Our starting design is a 69-residue helical minibinder that lays its second and fourth helices against a largely helical face of RelE, an addiction module toxin from Bacilli. All structures here are models, and every effect on binding is computed from them rather than measured.

The target sequence is MEFDYYDWNEFKQFLDQLPDKDAAKLIATIQNIENNGLIIAERQLWVKKLENNLYEIRSKRASNIQRAIYFQVQGSQYLITSAFTKKTQKTPESEKKIARNRRSKYFNKED

The starting binder is ERERDRFRNRRTNREAMRAYLADIIQAILNADPGSISPRVRRRILRGLDNGEFTSEFIQMLQELLDSDD

Here is the predicted structure of the unmutated complex.
Amino acid sequence: MEFDYYDWNEFKQFLDQLPDKDAAKLIATIQNIENNGLIIAERQLWVKKLENNLYEIRSKRASNIQRAIYFQVQGSQYLITSAFTKKTQKTPESEKKIARNRRSKYFNKED
Amino acid sequence: ERERDRFRNRRTNREAMRAYLADIIQAILNADPGSISPRVRRRILRGLDNGEFTSEFIQMLQELLDSDD
Repeated sequence: MEFDYYDWNEFKQFLDQLPDKDAAKLIATIQNIENNGLIIAERQLWVKKLENNLYEIRSKRASNIQRAIYFQVQGSQYLITSAFTKKTQKTPESEKKIARNRRSKYFNKED
Repeated sequence: ERERDRFRNRRTNREAMRAYLADIIQAILNADPGSISPRVRRRILRGLDNGEFTSEFIQMLQELLDSDD
């Protein structure tokens, strides 16, 4: 399976705001999911289903918690829509709304 | 800006991510050079240069990333 990025420049800007070890941990988690697949990733709690075709990558280092939201494009292809630092227990509705909008825009442009 | 153009460049984005990781790992190693042995540091740098992000390489990086002290 493989991840791509809805807006790589935006994702990079998010990583730039993190301490280097936190950014590296998120990237390493993404690579672990790609290397091991979703069955292992779910068992390892690296990912969580949010709703139909909307999922969350979960990275933690000490007390710093990062999340990245993704959806399945087709087959083994997935697209990361956005990322944020988690400040509450629940994924904010505003972050899910951003991801839903980008998912919708992506599928409309495929036509 | 066209969303389809961003998606069509997905191979380039993956290459950019790998370059980004390499840059921040080198920065981490330079900021705390005593955190790992010179042999482990050379192995990490070689792995970054090869561009192979295997599960074994990621595990080696995890040891570095979890060593705050």

Along binder helix 2, M17, Y20 and L21 cover a hydrophobic patch that includes target W8, L15, A24 and I27. From helix 4, binder I58, Q62 and L65 follow the target helix between K21 and N32. Salt bridges flank this surface, joining binder R14 to target E34 and binder D66 to target K25. This design is our first reference, and any mutant predicted to bind better takes over that role.

What happens with N13->S and A27->G, both in binder helix 2? Predicted binding is unchanged, so neither is kept. Serine gives up the hydrogen bond to target D4 but stays against W8 and picks up Y5, while glycine removes only a glancing contact with target D20. That hydrogen bond appears dispensable.

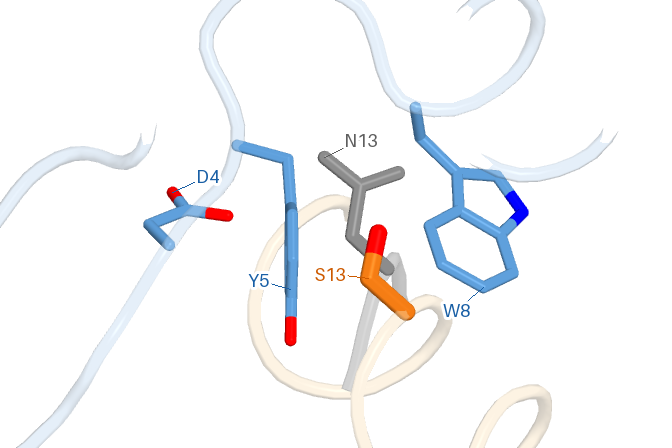
N13->S beside target D4, Y5 and W8, with the old side chain gray, the new one orange and target residues blue. These views use one predicted model apiece and draw its polar contacts as dashes; only those that persist from model to model count as bonds in the text.

How does the design respond to Q62->I and L65->V in helix 4? This mutant is a better predicted binder and becomes the reference. Isoleucine keeps glutamine's contact with target K25 and adds A28. Valine lets go of target A24 but retains K21, K25 and the backbone hydrogen bond to R61. A nonpolar side chain plausibly suits alanine's methyl group and lysine's hydrocarbon stem, although we cannot divide the credit between the substitutions.

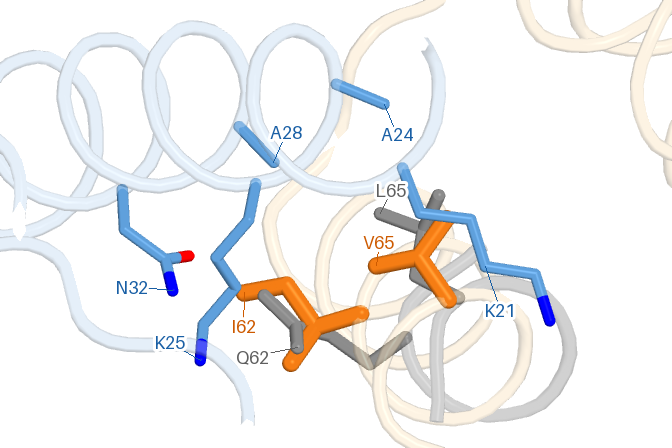
Q62->I and L65->V with target K21, A24, K25, A28 and N32.

What does R10->P do in helix 1? The mutant is predicted to bind about as well, and the reference stands. A salt bridge to target E2 gives way to packing against D4. Proline often disturbs helices, yet no net cost appears, perhaps because this position lies outside the main hydrophobic patch.

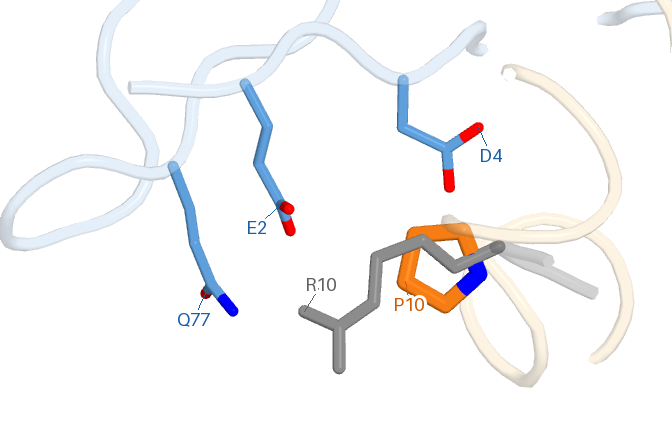
R10->P near target E2, D4 and Q77.

What about F53->A in a binder loop, together with I58->L in helix 4? Predicted binding holds level, and neither is adopted. The hydrogen bond from binder position 53 to target N35 uses the binder's backbone, so it survives removal of the ring. Leucine covers target A28 and Q31 as isoleucine does, and also reaches N32, as befits an exchange between similar hydrophobic residues.

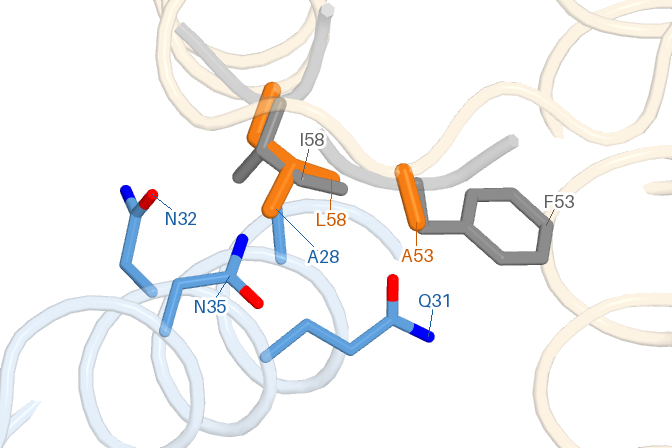
F53->A and I58->L with target A28, Q31, N32 and N35.

Where do R18->A in helix 2 and R43->K in helix 3 take us? Predicted binding is unchanged, as is the reference. Neither position holds a lasting contact with the target before or after, so there is little at the interface for them to alter.

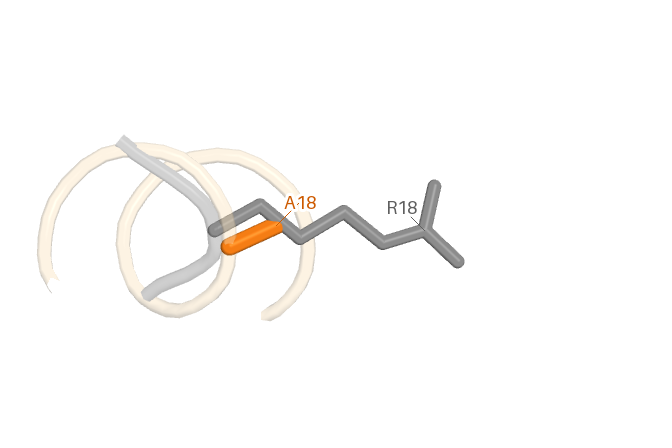
R18->A, with no target residue near enough to draw.

What follows from M17->A in helix 2? Predicted binding is improved, and the substitution joins the reference. Alanine still meets target Y5, W8 and I27, and its backbone now forms a hydrogen bond to Q31. Binder L21 gains target A28 and binder I62 gains target N32, though binder Y20 and I58 lose target I27 and Q31, respectively. Removing the long, flexible methionine may let the helices settle more comfortably.

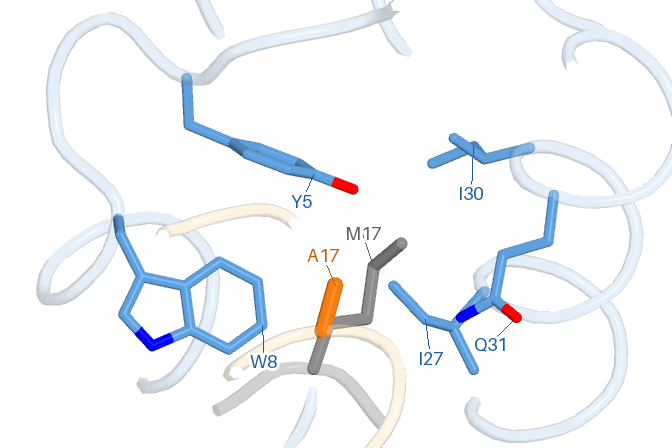
M17->A among target Y5, W8, I27, I30 and Q31.

How do the loop substitutions D32->Y and T54->D fare? The mutant is neither a better nor a poorer predicted binder, and is set aside. Tyrosine reaches target K21 from a position that had no stable contact, while aspartate, like threonine, only grazes target N35. An added contact need not bring an advantage.

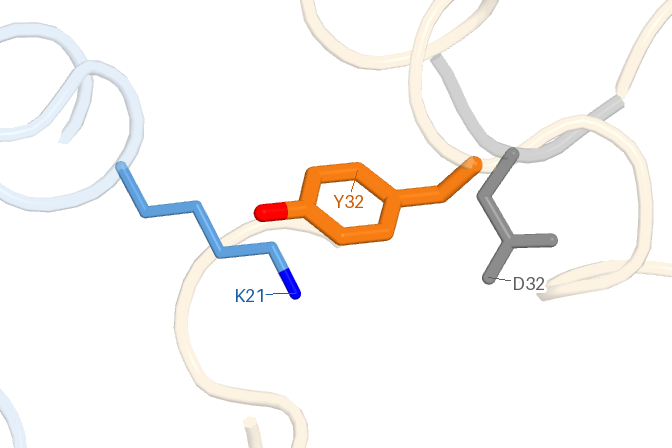
D32->Y next to target K21.

What is the effect of N13->R in helix 2? Predicted binding stays about the same, so asparagine remains. Arginine replaces the hydrogen bond to target D4 with a salt bridge, bonds to the backbone of Y5 and lies against Y5 and W8. The cost of ordering a long charged side chain and stripping away its water may offset these gains.

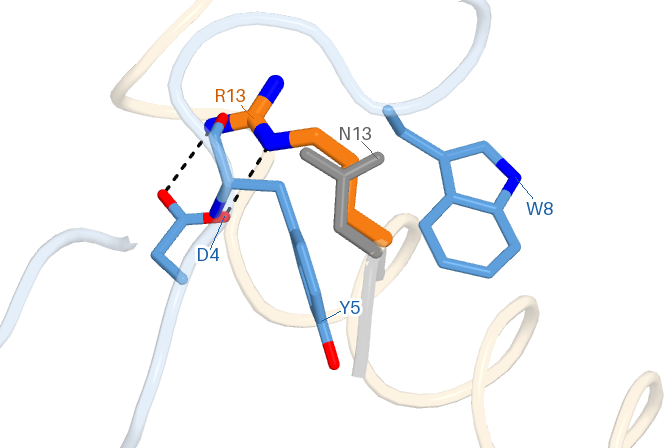
N13->R with target D4, Y5 and W8.

And N13->A, paired with S67->H in the binder's tail? Again predicted binding is unchanged, and we keep the reference. Alanine loses the hydrogen bond to target D4 while resting on Y5 and W8, and histidine merely brushes target K21 and R61. Every residue tried at binder position 13 touches target W8, which may explain the tolerance.

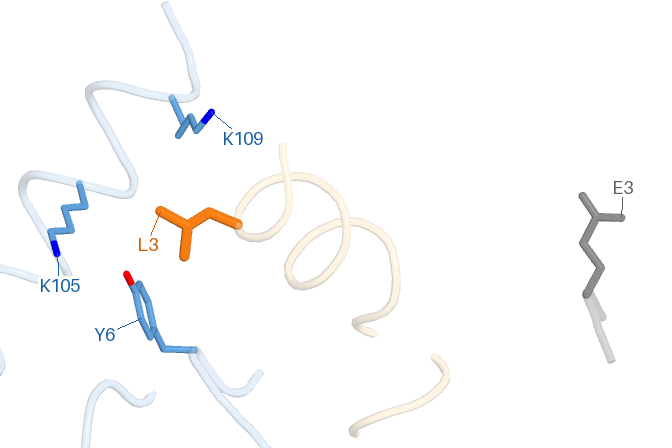
N13->A with target D4, Y5 and W8.

What comes of E3->L in helix 1 with A27->R in helix 2? Together they leave predicted binding where it was, and neither is carried forward. Leucine finds target Y6, where glutamate had no regular partner, and arginine turns a faint contact with target D20 into a salt bridge. Both pairings are chemically reasonable, and the contacts do not explain the lack of benefit.

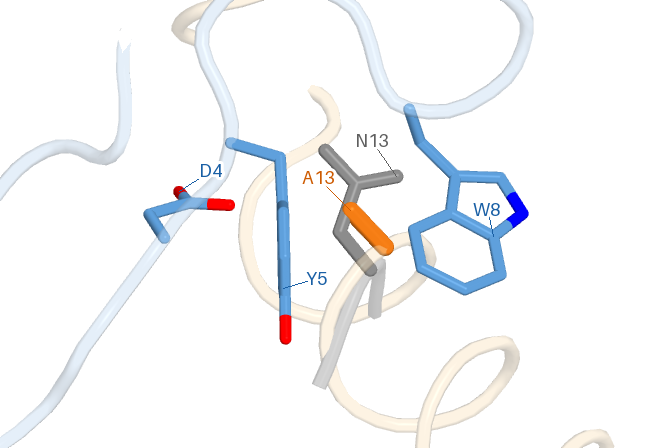
E3->L near target Y6, K105 and K109, with the old binder laid onto the new pose.

What if we make I28->E in helix 2 and I58->E in helix 4? This mutant is predicted to bind worse and is dropped. Binder E28 forms a salt bridge with target K21 but leaves D20. Binder E58 keeps target N32 and trades A28 for Q31, and binder I62 loses target K25. Replacing hydrophobic cover over target A28 with a charge is a plausible cause, but neither substitution is tested alone.

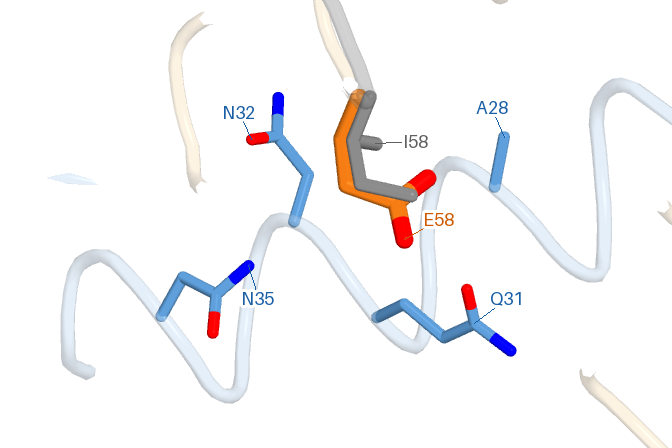
I58->E beside target A28, Q31, N32 and N35.

How does helix 2 take R18->T and L21->F? The result is a comparable predicted binder, so the reference holds. Threonine loses a marginal contact with target Q31, and phenylalanine covers target A24, I27 and A28 just as leucine does. Although neighboring contacts shift, this nonpolar patch seems to have room for a phenyl ring.

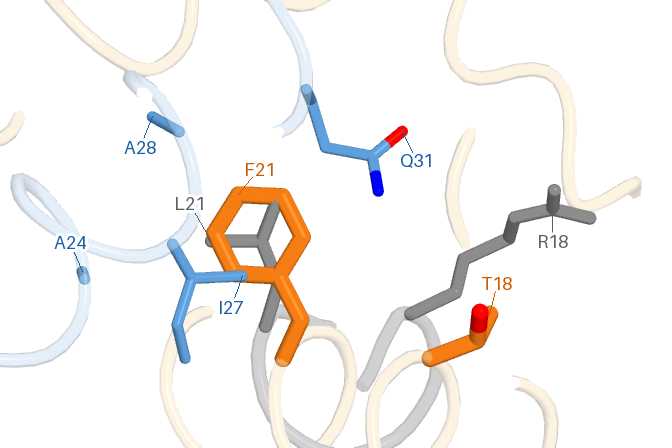
L21->F and R18->T with target A24, I27, A28 and Q31.

What does L21->W do at the same spot? It is predicted to impair binding, and leucine stays. Tryptophan keeps target A24, I27 and A28 and extends to Q31, while binder I62 loses target N32 and binder N13 loses its bond to target D4. Those losses also occur in the phenylalanine mutant, so they cannot alone explain the difference. The larger indole may simply fit less easily between the helices.

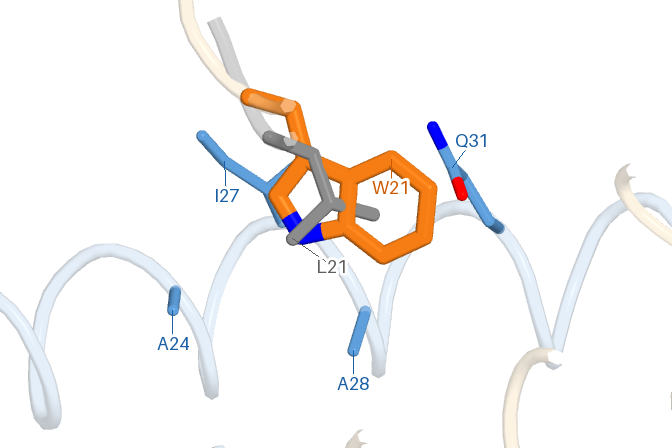
L21->W against target A24, I27, A28 and Q31.

What happens with I62->D in helix 4? Predicted binding is sharply reduced, and the substitution is rejected. Aspartate makes a salt bridge with target K25, but isoleucine's packing on K25, A28 and N32 disappears. Binder V65 and D66 also lose their packing against target K21 and K25, respectively. This site apparently needs nonpolar coverage, for which a charge pair is a poor replacement.

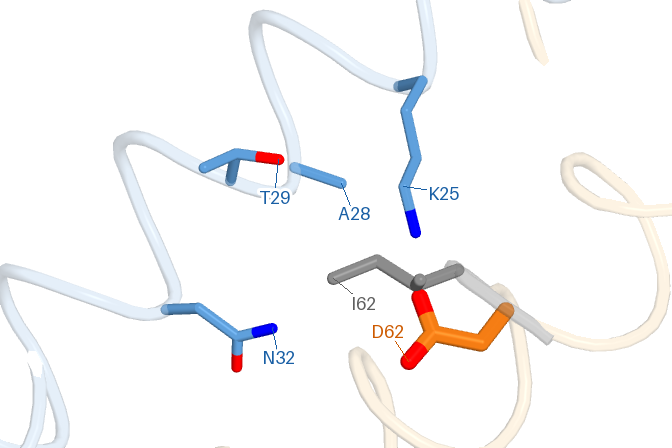
I62->D with target K25, A28, T29 and N32.

How about R11->A in helix 1? It makes no appreciable difference to predicted binding and is not retained. Neither arginine nor alanine engages the target consistently from here, which probably accounts for the indifference.

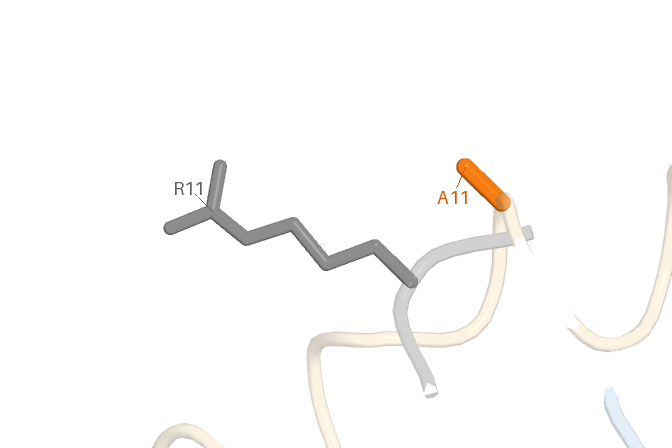
R11->A, with the old binder laid onto the new pose and no target residue near enough to draw.

What do we get from I28->K in helix 2 and F53->Q in the loop? Predicted binding is essentially unchanged, and the reference stays. Lysine gives up packing on target D20 and K21 and brings its positive charge near that of K21, while glutamine preserves the backbone hydrogen bond to target N35. Flexible lysines at the edge of an interface may soften their repulsion by reaching into water.

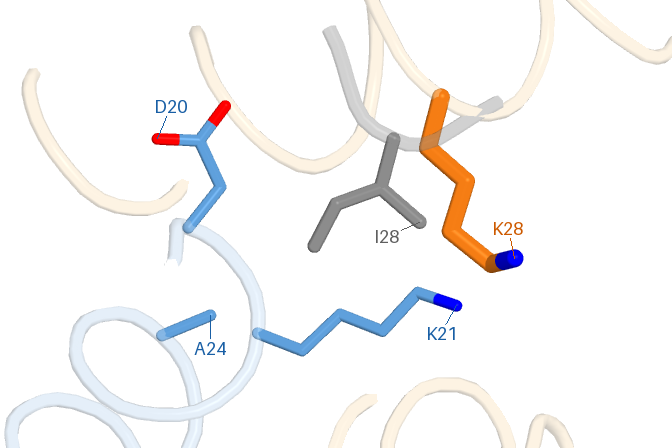
I28->K near target D20, K21 and A24.

What results from A17->L and R18->K in helix 2? The mutant is predicted to bind much like the reference, which we keep. Leucine holds target W8 and I27 but loses Y5 and the backbone hydrogen bond to Q31, while lysine settles against target Q31. Since leucine is tolerated in this pairing, alanine's earlier advantage over methionine may not come down to small size or that hydrogen bond alone.

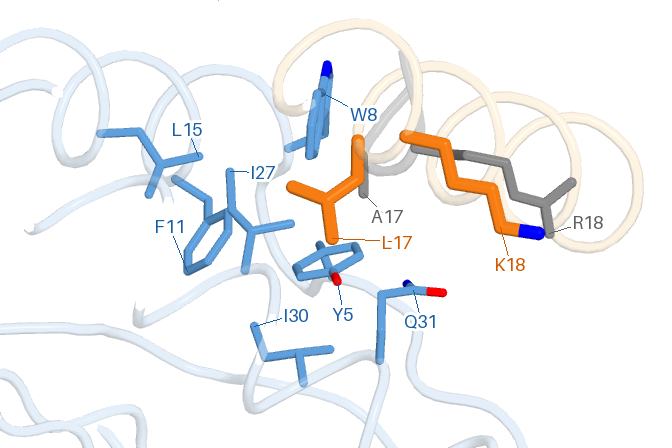
A17->L and R18->K with target residues including Y5, W8, I27 and Q31.

The best design overall carries M17->A, Q62->I and L65->V. It is a far better predicted binder than the start, and its interface is modelled with confidence.

Its sequence is ERERDRFRNRRTNREAARAYLADIIQAILNADPGSISPRVRRRILRGLDNGEFTSEFIQMLIELVDSDD

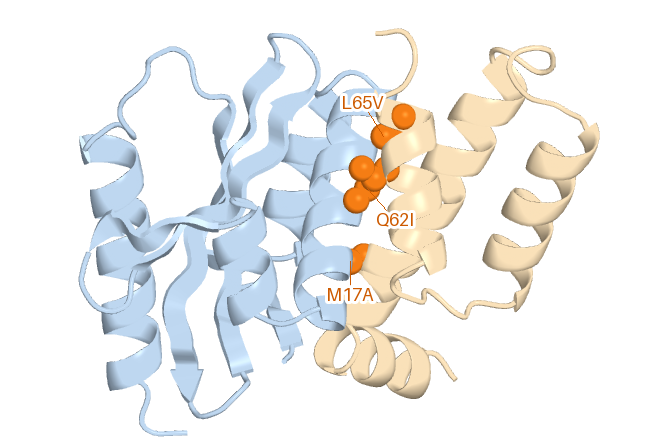
The whole final complex, with the target pale blue, the binder pale orange and side chains that differ from the start as orange spheres.

So what does this target want from a binder? The predictions favor moderately sized nonpolar side chains along the target helix bearing K25, I27 and A28. In binder helix 4, that means isoleucine at 62, with valine at 65 and isoleucine or leucine at 58. In helix 2, they favor alanine over methionine at 17, with leucine tolerated alongside R18->K, and leucine or phenylalanine at 21.

Around this core, binder Y20 lies on target W8, K12 and L15 and hydrogen bonds to D16, binder R14 pairs with target E2 and E34, and binder D66 and D69 pair with target K25 and R61, though none of these binder positions is varied. Binder position 13 is permissive, and 53 makes its hydrogen bond through the backbone. The predictions argue against aspartate at 62, tryptophan at 21 and glutamates at 28 and 58 together. Extra salt bridges at the rim bring no predicted gain, so the priority is to preserve the hydrophobic packing at the center.